Interviewer: The target is a pyridoxamine 5'-phosphate oxidase family protein from Breznakia.

Target sequence: MNYLDIFYQTMEEAKNIAVATSIKDKPHVRIMDFVYDKDKNIIYIATFKNNTKVNEFKENPNVSFTTLPTQSQKHVRSIDAIVKKSETSIFDIADAFIQKNPEFKNTLDMAGPMLDVFEIHSNHFTVIPDIKNAKTITI

Starting minibinder: MSELKKELEKLLKKIENPFMRAVAKSFVKKALKVLDEEFDKVNAEELLKLIIEIAKEISDEYGVPVSLFFDFDKAILEHFKREKSQ

All structures and binding outcomes discussed here are computed predictions, not measurements.

What does M20I+L48F+V66W do to the binder?

Designer: It is expected to hurt. Binder position 20 loses its contact with target I31, while the new phenylalanine adds target A111 to M110. In the binder's loop, W66 still meets target F48 and also reaches T107 and L115. Binder F70, however, trades target F48, N106 and M110 for E103 and F104, so the added bulk may be displacing it.

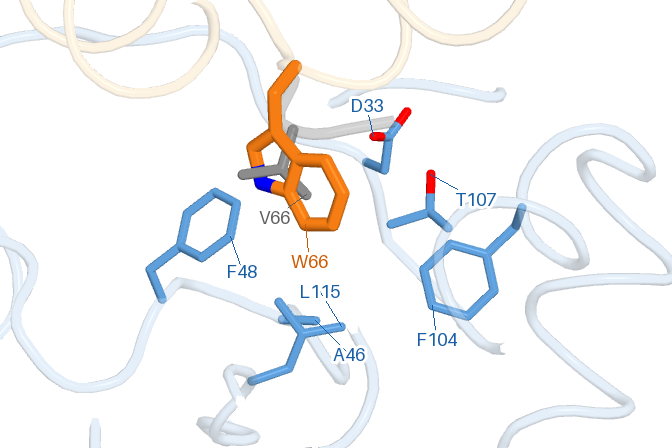
V66W near target F48, T107 and L115, with the old side chain gray, the new one orange and target residues blue. Only one of the repeated predictions is pictured each time, with dashes for its possible hydrogen bonds; a bond that most other predictions lack is treated as absent in the text.

Interviewer: What about F70R+D71N+K74M, all in helix 4?

Designer: The modelled interaction gets much weaker, and the binder has no reliable placement. In the incumbent, still the starting design, F70 lies among target F48, N106, T107, M110 and A111, while binder D71 and K74 meet target N106. A charged arginine plausibly suits that largely nonpolar pocket poorly, though the edits aren't separated.

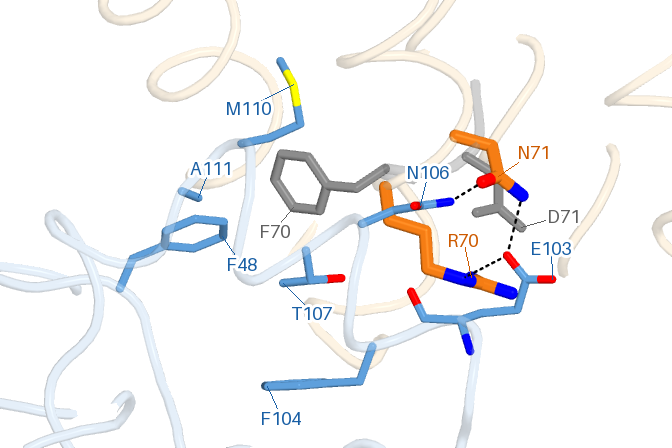
F70R+D71N with target F48, E103, N106 and M110.

Interviewer: How does G63A+L77M fare?

Designer: This mutant is expected to hurt. Binder A63 keeps the loop's backbone hydrogen bond to target I31 and adds contact with R30, and binder M77 touches target M110 as the leucine does. Elsewhere, binder D60 loses its salt bridge to target K53. These changes don't clearly explain the result.

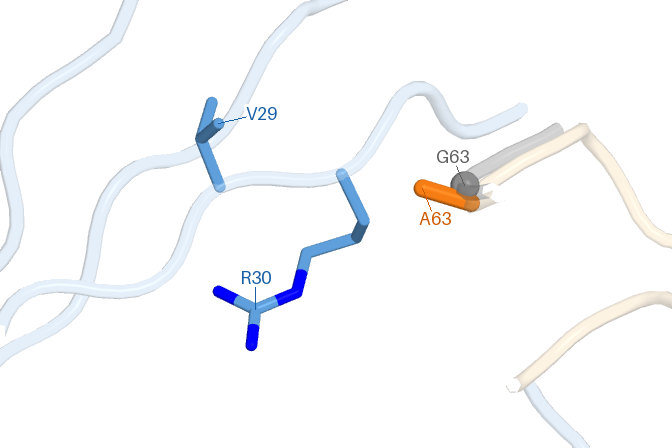
G63A beside target V29 and R30.

Interviewer: And L48M+D60G+F70W?

Designer: It is expected to hurt badly, with no dependable bound structure to inspect. Glycine removes the side chain through which binder D60 bonds to target N51 and K53, and may loosen helix 3. Tryptophan may be too large for the pocket that holds binder F70, and the leucine next to target M110 changes too.

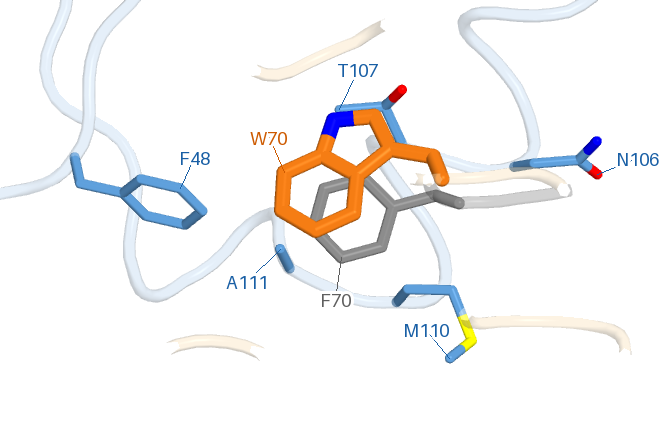
F70W among target F48, T107, M110 and A111.

Interviewer: What happens with I52L+K56L+F70L?

Designer: The modelled interaction becomes far weaker, and the binding arrangement is uncertain. In the incumbent, all three original residues touch target F48. Leucine is hydrophobic but has neither isoleucine's branching pattern nor phenylalanine's flat ring, so I infer that shape matters around this aromatic residue.

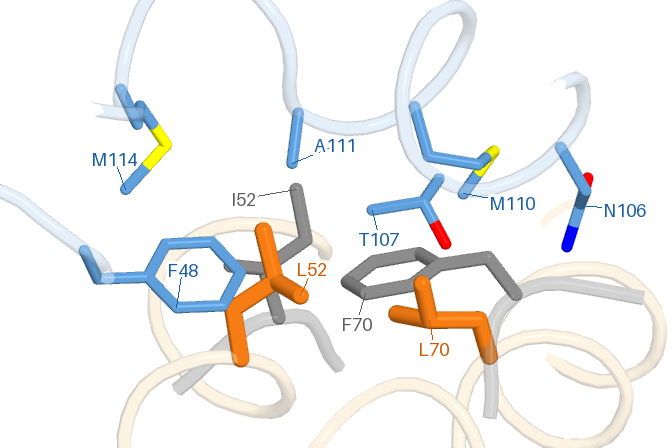
I52L+F70L with target F48, M110 and M114.

Interviewer: What does M20H+F70N+D71N give?

Designer: A much weaker modelled interaction, without a trustworthy position for the binder. Its M20 normally rests against target I31, and its F70 fills the pocket beside target M110. Both become more polar, which probably sacrifices hydrophobic burial. The part played by D71N can't be read from this mutant.

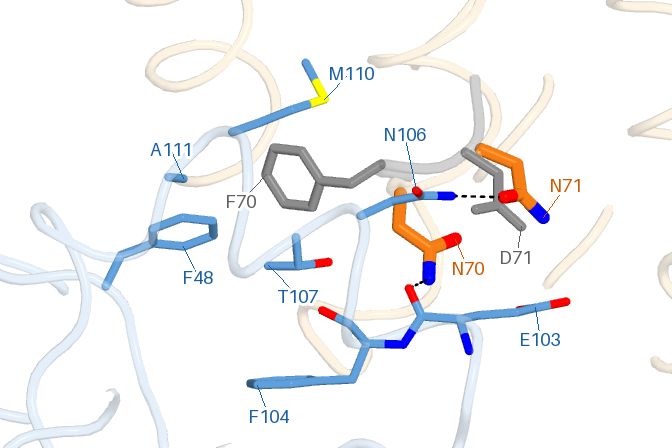
F70N+D71N near target F48, E103, N106 and T107.

Interviewer: How about I54L+K56S+D71N?

Designer: This is expected to help, and it becomes the incumbent. In helix 3, binder S56 keeps contact with target F48 and adds hydrogen bonds to N50 and N51. Binder S59 now meets target F48, while binder D60 gives up its bonds to target N51 and K53 and bonds to the T52 backbone. A shorter residue at 56 may let the helix settle closer.

In helix 4, binder N71 keeps the hydrogen bond to target N106 and also bonds to E103, where aspartate puts like charges close together. Binder position 54 has no steady target contact before or after. The three edits carry forward together, with no separate credit.

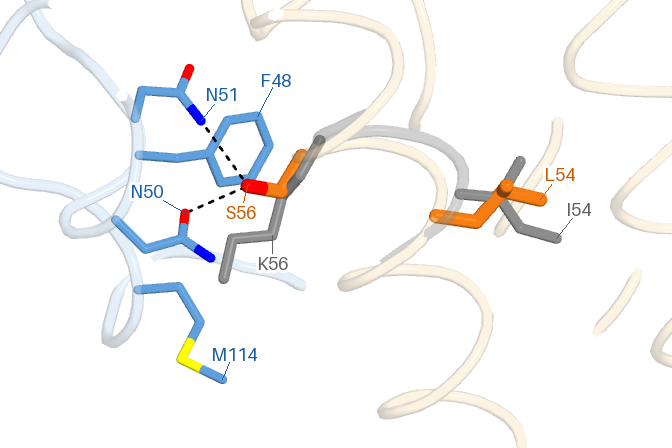
I54L+K56S with target F48, N50 and N51.

Interviewer: From that incumbent, what does I52E+N71T+D73Y do?

Designer: It is expected to hurt a great deal. Binder position 52 shifts from target A111 to F48 and M114, placing a carboxylate against nonpolar side chains, which is probably costly. Binder T71 loses the hydrogen bonds to target E103 and N106. Binder Y73, for all its size, only grazes the patch around target M110 that aspartate contacts.

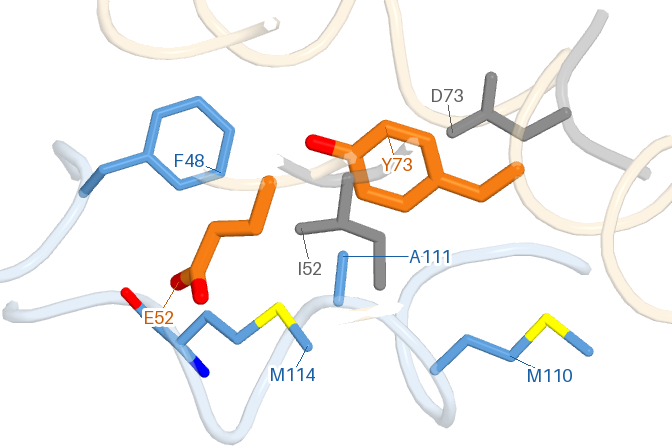
I52E+D73Y beside target F48, M110, A111 and M114.

Interviewer: And G63Q+D73A+K74M?

Designer: The modelled interaction is essentially unchanged, so the incumbent stays. Binder Q63 preserves the backbone hydrogen bond to target I31 and adds contact with R30. Binder A73 and M74 still touch target M110, with M74 also reaching target N106. These positions seem to allow some variety, and the backbone bond doesn't require glycine.

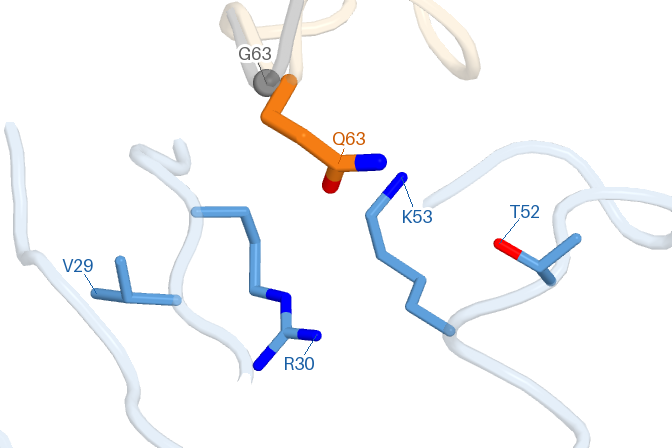
G63Q near target V29, R30, T52 and K53.

Interviewer: What comes of S56K+E61R?

Designer: The modelled interaction gets weaker. Restoring lysine at binder position 56 keeps contact with target F48 but removes the hydrogen bonds to N50 and N51. Binder S59 also leaves target F48, and binder D60 loses its bond to the target T52 backbone. Since binder position 61 has no steady target contact either way, losing serine is the likelier cause, although the charge reversal could contribute.

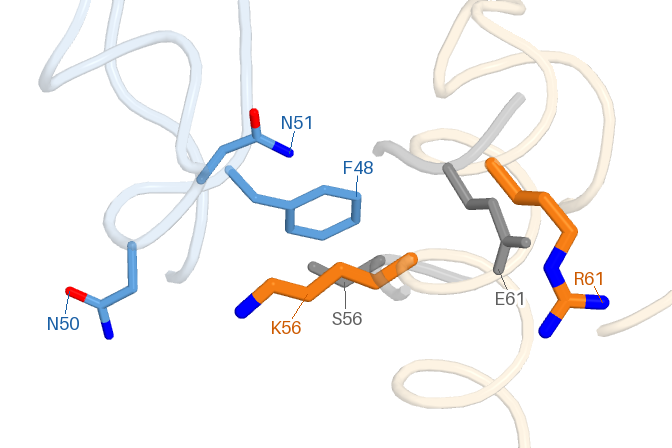
S56K+E61R with target F48, N50 and N51.

Interviewer: How does S67R+F70L compare?

Designer: It is expected to hurt severely. Binder R67 forms salt bridges with target D33 and E103, replacing serine's hydrogen bonds to D33 and contact with F104. Binder L70 retains only target T107 from the phenylalanine's pocket, and binder M20 loses target I31. The new salt bridges apparently can't make up for the lost fit.

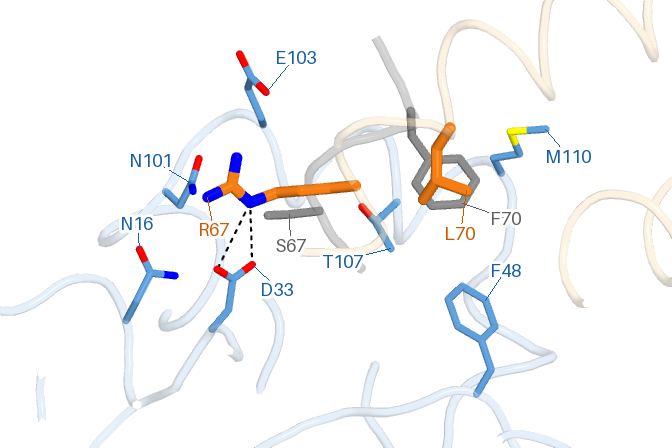
S67R+F70L among target D33, F48, E103 and T107.

Interviewer: What about D60E+G63D+N71S?

Designer: The modelled interaction weakens sharply, although the edited residues keep many of their partners. Binder E60 still bonds to target T52, though no longer to its backbone, binder D63 to target I31, and binder S71 to target E103 and N106. But the unedited binder S56 loses its hydrogen bonds to target N50 and N51. The longer glutamate may disturb that neighbouring network.

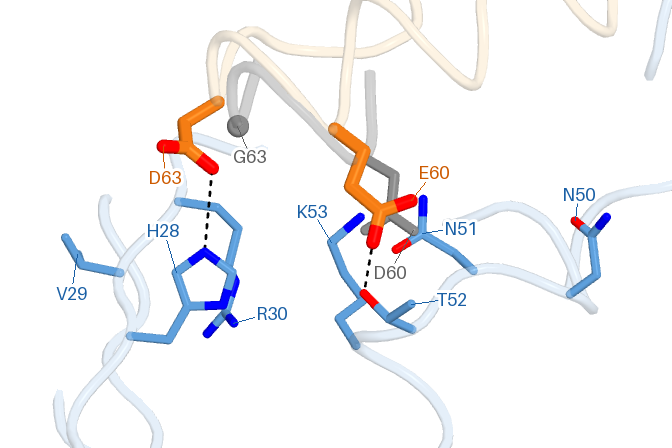
D60E+G63D near target R30, N50, N51 and T52.

Interviewer: And L48F+D60Y?

Designer: Expect it to hurt considerably, as the prediction no longer settles on a bound arrangement. In the incumbent, L48 touches target M110, and D60 fits against target N51 and T52. Tyrosine may be too bulky for that polar site, but the new phenylalanine could share the blame.

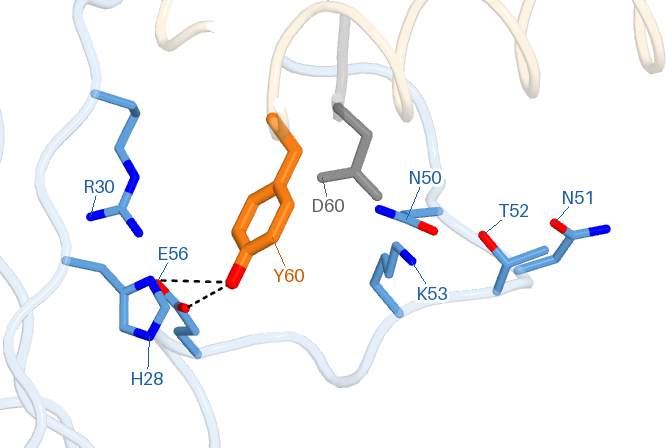
D60Y with target R30, N51, T52 and K53.

Interviewer: What does A55E+P65N do?

Designer: It makes the modelled interaction far weaker and leaves the binder's placement unresolved. Binder A55 sits at the edge of target F48, and binder P65 lies against target I31 and M32. Replacing proline probably costs both nonpolar contact and loop rigidity, while glutamate brings a charge close to an aromatic surface.

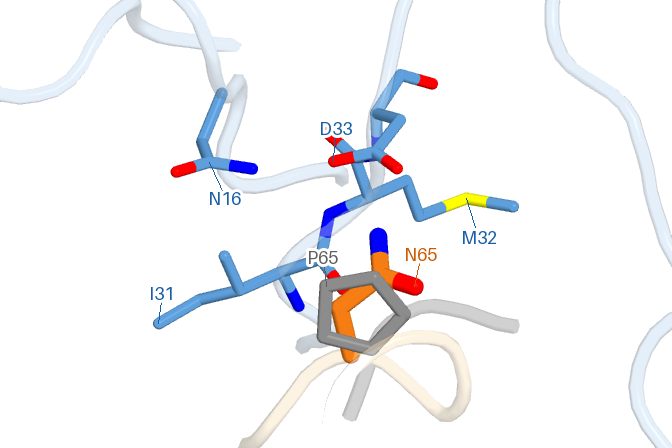
P65N beside target N16, I31, M32 and D33.

Interviewer: How does A55K+S59L turn out?

Designer: The pair is expected to hurt. Both larger side chains contact target F48, which the alanine only brushes and the serine already meets. Meanwhile binder D60 loses its bond to the target T52 backbone, and binder M20 leaves target I31. Extra bulk on this face of helix 3 may shift how the binder sits.

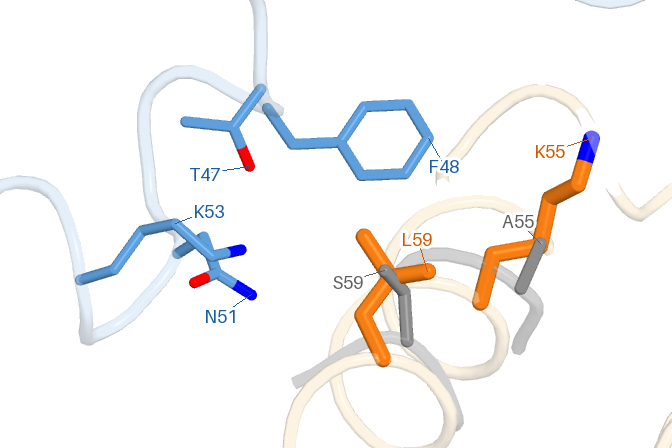
A55K+S59L near target T47, F48 and N51.

Interviewer: What about I52V+S56N+D73I?

Designer: Here the modelled interaction gets weaker. Binder V52 meets target F48 and M114 in place of A111, and binder I73 only skims target M110. Binder N56 bonds to target N51 but not N50. Binder S59 and D60 lose the same contacts as in the S56K mutant, which suggests that position 56 needs to be small as well as polar.

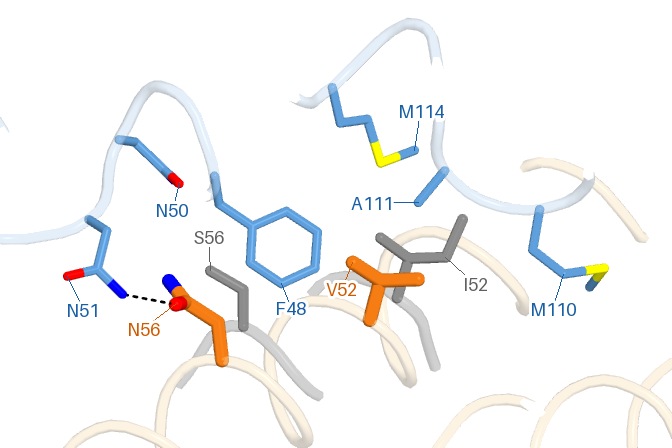
I52V+S56N with target F48, N50, N51 and M114.

Interviewer: And I52V+S59T?

Designer: The modelled interaction gets stronger, and this mutant becomes the incumbent. Binder V52 contacts target M114 where isoleucine contacts A111. Binder T59 stays against target F48, keeping a hydroxyl and adding a methyl group that may fit the ring better. Binder V66 loses target L115. The contacts don't fully explain the gain, and neither edit is tested alone.

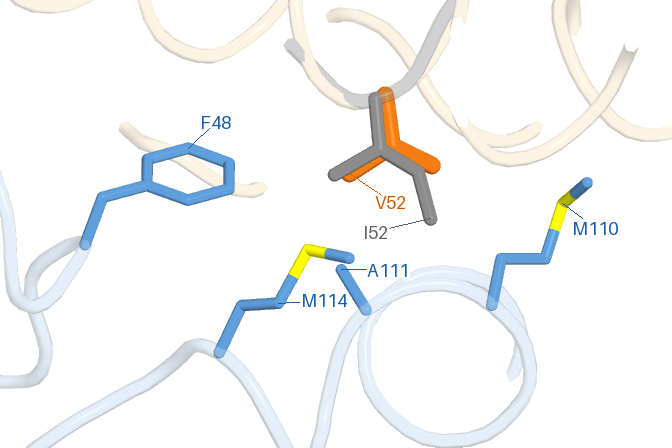
I52V beside target F48, M110, A111 and M114.

Interviewer: From there, what does D60E+V66S do?

Designer: It is expected to hurt greatly. Binder E60 swaps the hydrogen bonds to target T52 for salt bridges with R30 and K53, but also approaches the like-charged target E56. Binder V66 lies against target T47, F48 and F104 and makes a backbone hydrogen bond to D33, whereas serine scarcely reaches D33 and F48. Binder S56 also loses target F48 and its bond to N50. Either edit could be loosening the fit.

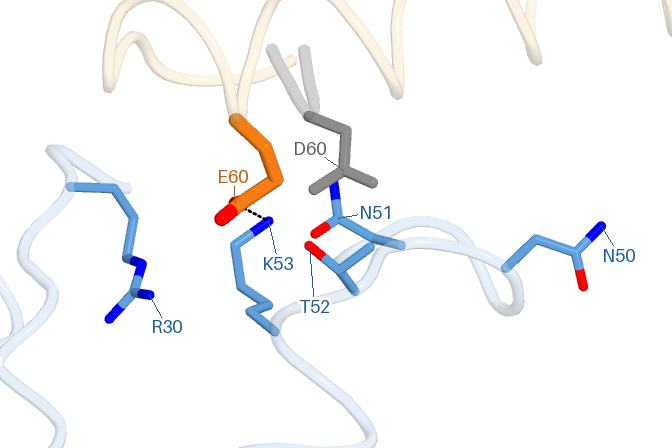
D60E among target R30, N51, T52 and K53.

Interviewer: Which design is best overall?

Designer: The incumbent, carrying I52V+I54L+K56S+S59T+D71N. Its modelled interaction is stronger than the starting design's, and its interface is predicted with confidence.

Final sequence: MSELKKELEKLLKKIENPFMRAVAKSFVKKALKVLDEEFDKVNAEELLKLIVELASEITDEYGVPVSLFFNFDKAILEHFKREKSQ

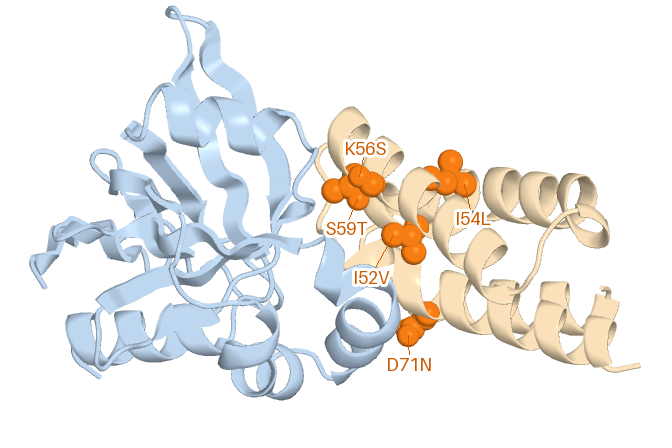
The whole final complex, with the target pale blue, the binder pale orange and side chains that differ from the start as orange spheres.

Interviewer: So what does this target want from a binder?

Designer: The predictions favor a closely fitted nonpolar centre around target F48 and the helical surface from F104 to M114. They favor phenylalanine at binder position 70: every mutant replacing it fares far worse, though always with other edits present. Around it, binder V66 and T59 meet target F48, binder V52 meets target M114, and binder L48 and L77 cover target M110. Binder M20 and P65 add nonpolar contact at target I31.

At the rim, they favor short hydrogen-bonding side chains. That means binder S56 for target N50 and N51, binder D60 for target T52, binder S67 for target D33, and a neutral binder N71 for target E103 and N106. The binder's loop also makes backbone hydrogen bonds with target I31 and D33. Binder positions 63, 73 and 74 accept some changes, though not every combination.

The predictions argue against putting charge into the nonpolar centre, enlarging binder positions 56 or 60, and replacing the loop's P65 or V66. Since the edits come in groups, these preferences are inferences. A new salt bridge or a larger side chain is worth judging by the whole interface, because such additions often come with contacts lost elsewhere.